# Minibinder variants against a bacterial 4,5-dioxygenase

The target was a bacterial 4,5-dioxygenase, or possibly one domain of it.

Target sequence: MDPSIVGWHAHVYYDPAATRDAAAALREGIAAGFPEAVLGRWHDVPVGPHTAAMYQVAFPPALFPGLVPWLALHRGALSILLHPETGRQRADHTRHALWMGPSLPLKAEILPE

Starting minibinder, 81 residues: QSRFPGHTLALEEKIAEIARRYIRREGARQGPRLGATPASLHRAVAAIVEQVFREDGENIGDTDVSEIFDAAEALFLEFKQ

The site on the target comprised a loop running from Gly40 to His50, strand residues including His9 and Gln56, and a patch formed by Gln89 and the C-terminal stretch around Ile110 and Pro112. The binder faced it with helix 2, helix 3 and the loop between them.

All structures and binding outcomes here were computed, not measured. Each mutant was made from, and compared with, the best design so far, called the template. Residues belong to the binder unless assigned to the target.

## Helix 2 at target His43

His42Asp replaced a helix 2 histidine that hydrogen-bonded to target His43 and lay against target His43 and Val45. Taken alone, this mutant was predicted to bind far less tightly than the template. It could not be placed reliably on the target. A short, charged aspartate probably could not supply the ring's combination of reach, flat surface and hydrogen bonding.

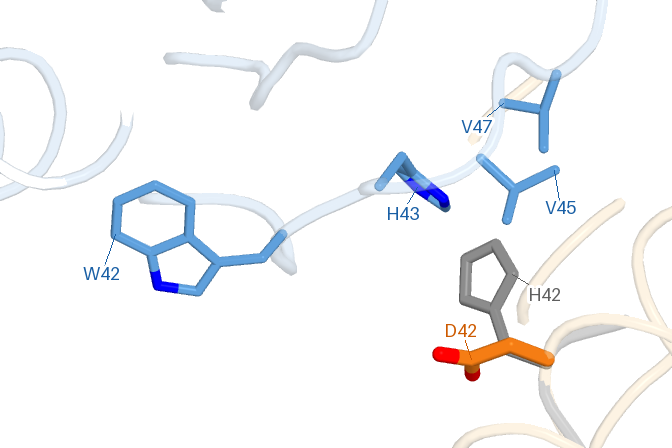
His42Asp laid onto the template's pose, with the old side chain in gray, the new one in orange, and target Trp42, His43, Val45 and Val47 in blue. The close-ups each come from a single predicted structure, whose polar contacts are dashed; the description keeps to bonds found in a majority of the models.

## The connecting loop and helix 3

Ile60Tyr/Asp64Thr changed two loop residues, which rested on target Pro112 and His9, respectively. With this pair, the binder ended up much worse in predicted binding, and its position was uncertain. The larger ring may have fitted poorly against the proline, or the branched threonine may have disturbed the loop, but the two effects were not separated.

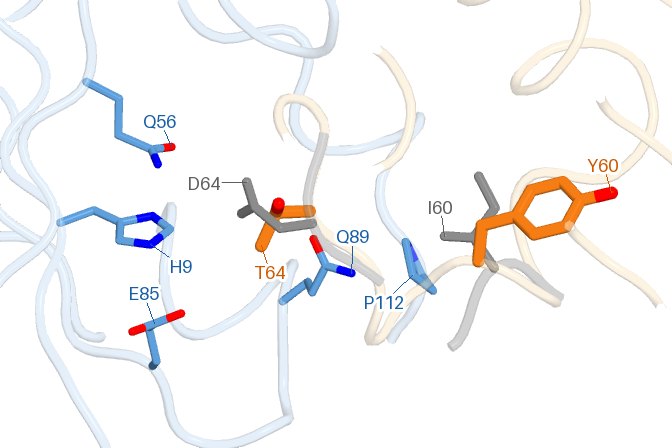
Ile60Tyr/Asp64Thr overlaid on the template's pose, near target His9, Gln56, Gln89 and Pro112.

Gly61Tyr added a side chain to a loop glycine whose backbone hydrogen-bonded to target Gln89. Were the binder to take it on, the expected result would be a large loss of binding. No dependable complex emerged. Glycine can adopt backbone angles and fit spaces that other residues cannot, and the loop may have needed that freedom.

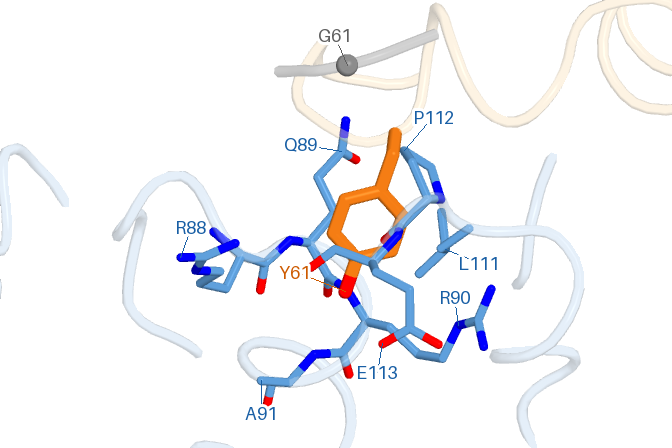
Gly61Tyr on the template's pose, with target Gln89, Arg90 and Pro112.

Gly57Trp altered another loop glycine, one that only grazed target Pro112. Here the computed verdict was unfavorable. The model settled on no clear binding mode, so contacts offered no explanation, though a bulky indole could have changed the loop's shape.

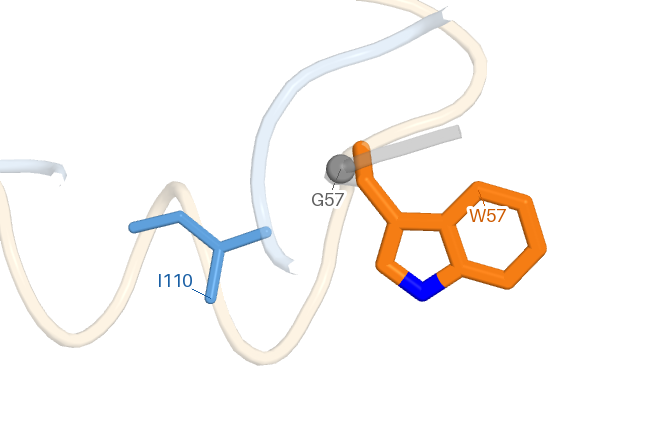
Gly57Trp shown with target Ile110.

Glu73Lys reversed the charge of a helix 3 glutamate that formed a salt bridge with target Arg41. With this mutation, the binder was expected to bind much less tightly. Its placement became unreliable, plausibly because attraction to the arginine had turned into repulsion.

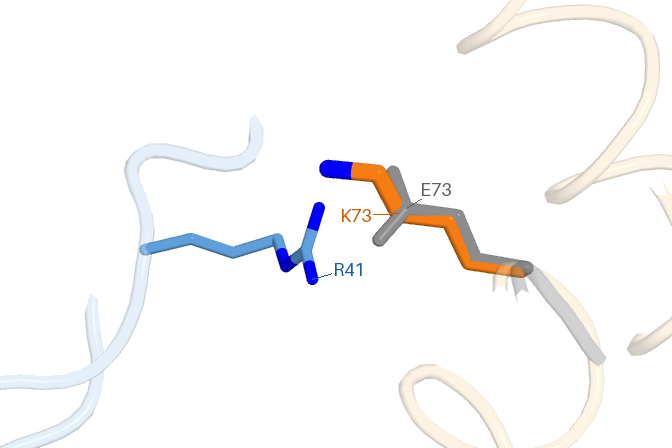
Glu73Lys laid onto the template's pose beside target Arg41.

Asp64Glu/Phe69Leu lengthened the loop aspartate lying on target His9 and replaced the helix 3 ring that covered target Arg41, His43 and Val47. The predicted consequence for complex formation was a large loss, with no trustworthy structure to inspect. Leucine lacks the flat face that suits packing against arginine and histidine, although the longer acid could also have contributed.

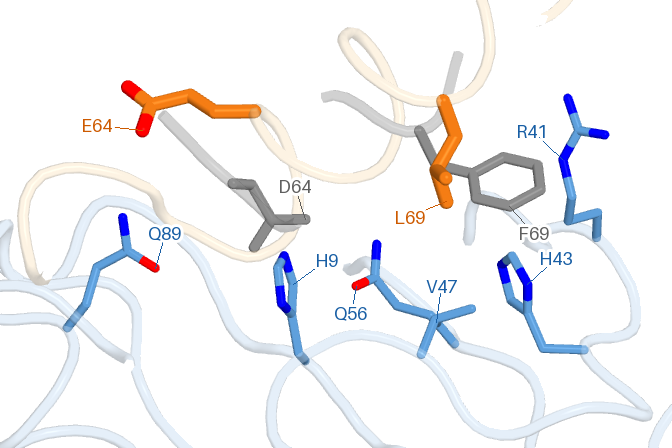
Asp64Glu/Phe69Leu on the template's pose, with target His9, Arg41, His43 and Val47.

Asp62Ser removed a loop carboxylate that made only glancing contact with target Gly87 and Gln89. On its own, this mutant was predicted to bind less tightly than the template. It had no well-defined position on the target, and the aspartate's sparse contacts did not explain the decline.

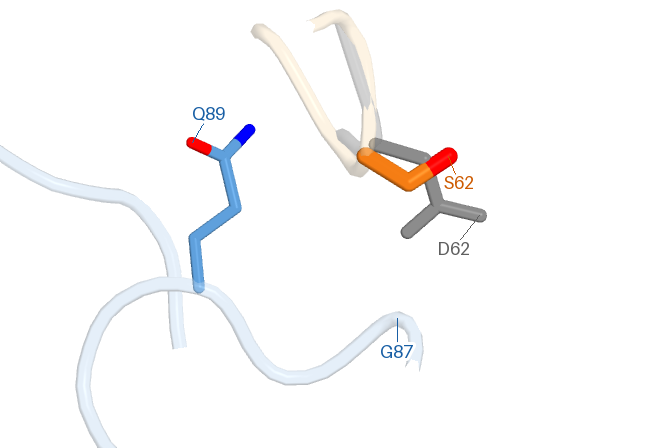
Asp62Ser overlaid on the template's pose, near target Gly87 and Gln89.

## The helices along the target's Gly40 to His50 loop

Glu50Asn put a shorter, neutral amide in place of a helix 2 glutamate that had no consistent target contact. The binder ended up binding far better in the prediction, and this mutant became the template. Asn50 hydrogen-bonded to the backbone of target Pro46 and Gly48, while Ala46 gained packing against target Val45. Asparagine can both donate and accept hydrogen bonds, which probably suited exposed backbone better than a carboxylate that can only accept them.

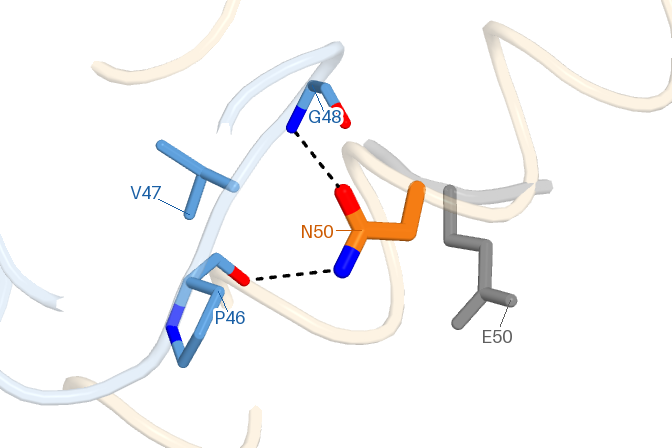
Glu50Asn with target Pro46, Val47 and Gly48.

Phe69Val shrank the helix 3 side chain that lay across target Arg41, His43 and Val47. Were the binder to adopt it, the modelled result would be a severe loss of binding. The complex was no longer predicted with confidence. Valine was probably too short to span that surface, and its branching is also less favorable in a helix.

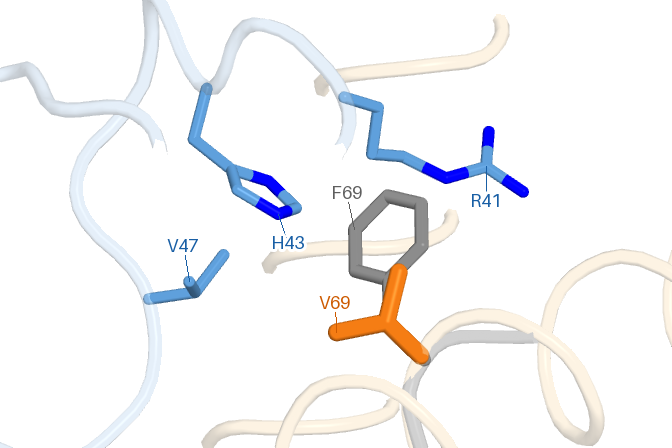
Phe69Val laid onto the template's pose, facing target Arg41, His43 and Val47.

Phe53Tyr added a hydroxyl to the helix 2 ring that sat against target Gly48 and Ile110. The predicted verdict on binding was favorable, and Tyr53 joined Asn50 in the template. The new ring touched the same residues, so the contacts did not account for the gain. A polar tip may simply have suited a partly exposed position.

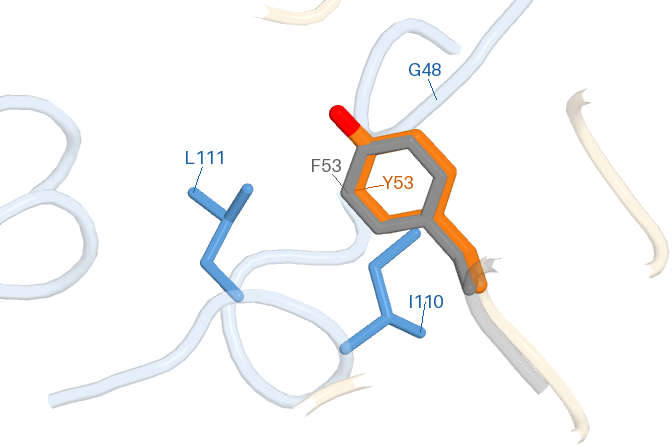
Phe53Tyr with target Gly48, Ile110 and Leu111.

## The connecting loop at target Gln89

Gly61Trp placed an indole on the glycine whose backbone bonded to target Gln89. With it, the binder was expected to bind far less tightly. Trp61 only brushed target Gln89 and Pro112, and the backbone hydrogen bonds from both positions 61 and 63 to that glutamine were gone. Together with Gly61Tyr, this suggested that a large ring here kept the loop from seating.

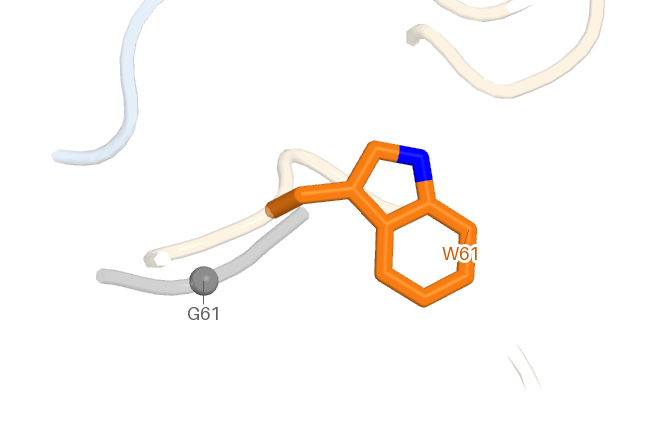
Gly61Trp with the template laid onto the mutant's pose and no target residue near enough to be drawn.

Asp62Ser was next made in the template carrying Asn50 and Tyr53, where the aspartate still skimmed target Gly87 and Gln89. It made essentially no difference to predicted complex formation and was not kept. Ser62 retained a light touch on target Gln89. Better anchoring elsewhere may have let this template absorb a mutation that had hurt the starting design.

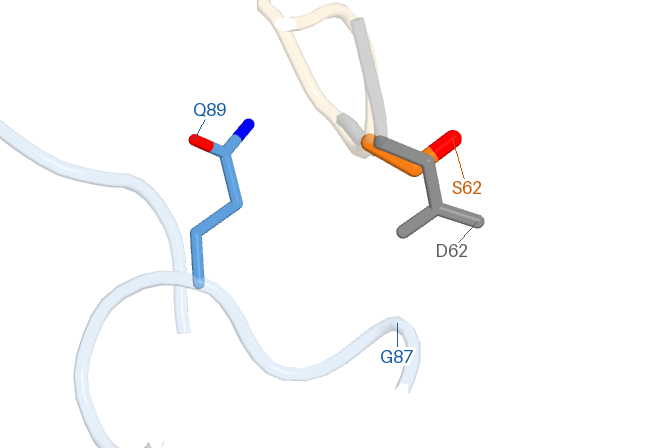
Asp62Ser shown with target Gly87 and Gln89.

## Around target Arg41, His43 and Val45

Arg43Lys exchanged one positive residue for another on helix 2, where the arginine scarcely reached target Val45. Taken alone, the mutant was predicted to bind about as tightly as the template, which stayed unchanged. Lys43 made no persistent target contact, consistent with a conservative swap at the rim of the interface.

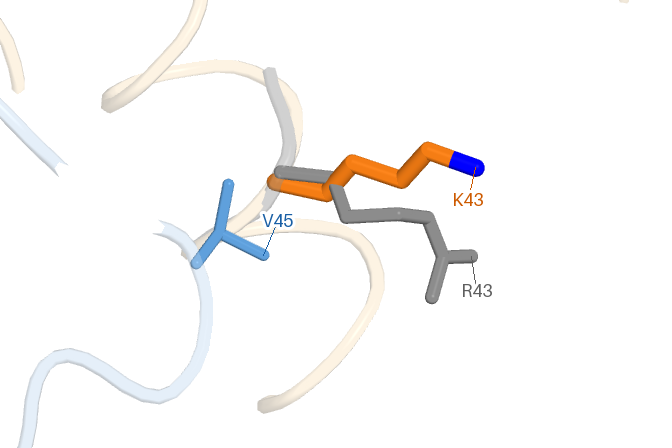
Arg43Lys near target Val45.

Phe69Ser/Glu73Lys removed the ring lying on target Arg41, His43 and Val47 and reversed a charge paired with that same arginine. The binder ended up far worse in computed binding and lacked a credible docked position. This agreed with the single mutants at both positions, and probably reflected lost packing combined with charge repulsion.

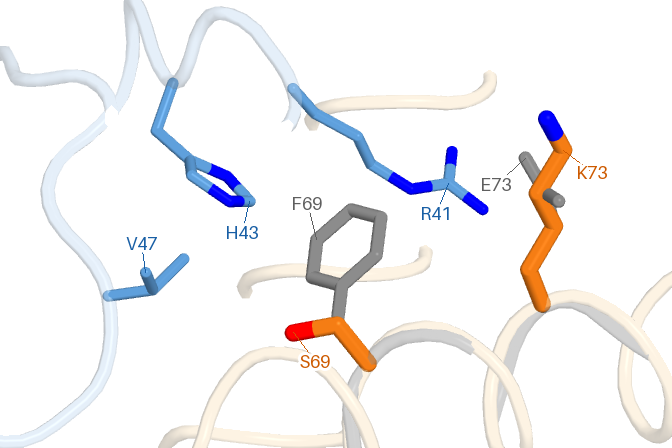
Phe69Ser/Glu73Lys on the template's pose, with target Arg41, His43 and Val47.

Thr63Leu/Ser66Asp changed a loop threonine whose backbone bonded to target Gln89 and a helix 3 serine that, in this template, only just met target Gln56. The predicted result of taking on both was an improvement in binding, and both were carried forward. Leu63 kept the backbone bond. Asp66 lay against target Arg41 and hydrogen-bonded to its backbone and to target His43.

Other contacts shifted too. His42 gained a bond to the backbone of target Trp42, Asn50 met target Val47, and Tyr53 met target Pro49. Meanwhile, His42 and Ala46 eased off target Val45, and Phe69 left target Val47. The carboxylate's new bonds beside a positive residue offered a plausible explanation, but neither mutation was tested alone.

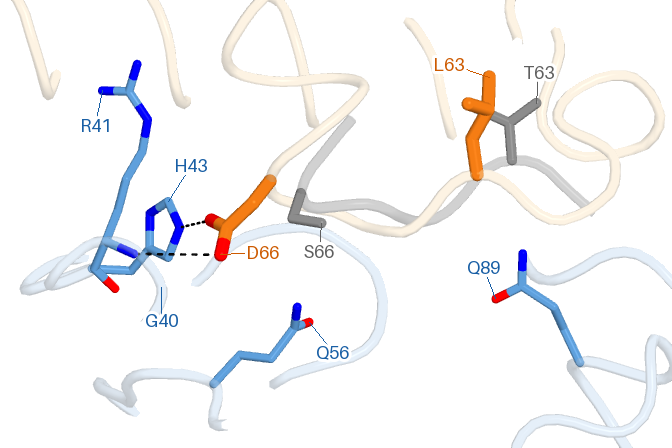
Thr63Leu/Ser66Asp with target Arg41, His43, Gln56 and Gln89.

Ala46Met enlarged a helix 2 alanine in faint contact with target Val45 and Val47. For this mutation, the computed verdict was strongly unfavorable. Met46 pressed against target His43, Val45 and Val47, Val49 reached target Val47, and Asp64 reached target Gln56. However, His42 lost both its hydrogen bond and its packing with target His43. The methionine appeared to displace an interaction worth more than the added contact.

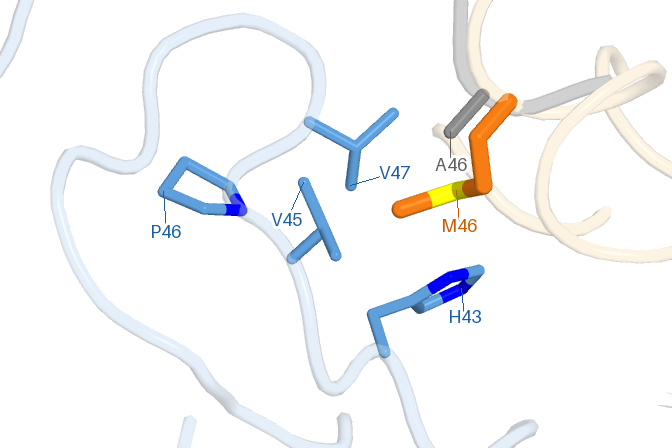
Ala46Met with target His43, Val45, Pro46 and Val47.

Asp70Gln neutralized a helix 3 aspartate that formed a salt bridge with target Arg41. With it, the binder was expected to bind about as tightly as before, and the template kept Asp70. Gln70 hardly touched the arginine, and Asp66 also lost its packing there. The remaining acids, Asp66 and Glu73, may have provided enough negative charge.

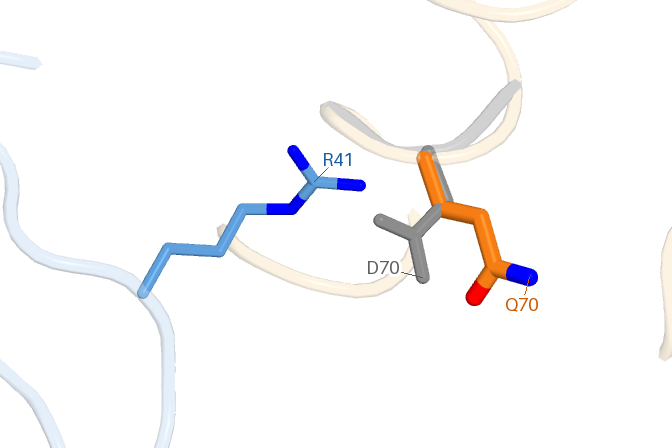
Asp70Gln beside target Arg41.

Asp62Ala/Asp66Tyr replaced the loop aspartate that brushed target Gly87 and Gln89 and the helix 3 aspartate bonded to target His43 and the backbone of target Arg41. The modelled consequence for complex formation was a large loss. Ala62 stayed in marginal contact with target Gln89. Tyr66 lay against target Arg41, His43, Met54 and Gln56 and bonded to that glutamine's backbone, but lacked the aspartate's hydrogen bonds.

His42 and Ala46 returned to target Val45 and Phe69 to target Val47, while Asn50 lost its packing on target Val47 and Tyr53 on target Pro49. Since Asp62Ser had been tolerated in the preceding template, Tyr66 seemed the likelier cause, although this pair did not isolate it.

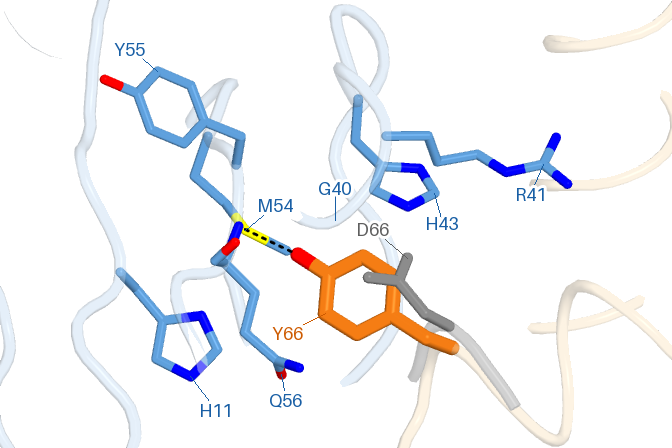
Asp66Tyr with target Arg41, His43, Met54 and Gln56.

## The whole interface

The best design carried Glu50Asn/Phe53Tyr/Thr63Leu/Ser66Asp. It was predicted to bind far better than the starting design, and its interface was modelled with confidence.

Final sequence: QSRFPGHTLALEEKIAEIARRYIRREGARQGPRLGATPASLHRAVAAIVNQVYREDGENIGDLDVDEIFDAAEALFLEFKQ

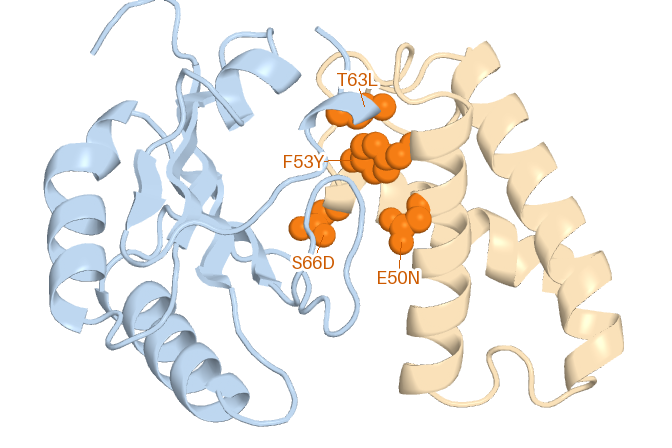
The whole final complex, with the target in pale blue, the binder in pale orange and the side chains that differ from the start as orange spheres.

The predictions favored a binder that met the target's Gly40 to His50 loop with well-placed hydrogen bonds, several of them to backbone. On helix 2, that meant histidine at 42 against target His43, a neutral asparagine at 50 for target Pro46 and Gly48, and tyrosine at 53 over target Gly48, Pro49 and Ile110. On helix 3, they favored surrounding target Arg41 with phenylalanine at 69, glutamate at 73 and aspartate at 66, the last seen only together with Leu63. In the connecting loop, they favored glycine at 61 and backbone bonds from positions 61 and 63 to target Gln89. The best design also set Glu58 in a salt bridge with target Arg90, Ile60 on target Pro112, and Asp64 against target His9 and Gln56.

Positions 43 and 70 tolerated the replacements tried, while position 62 depended on the template. The predictions disfavored aspartate at 42, a positive charge at 73, smaller nonaromatic residues at 69, and bulk at 46, 57, 61 and probably 66. Extra packing did not appear to compensate when it came at the cost of hydrogen bonds to target His43.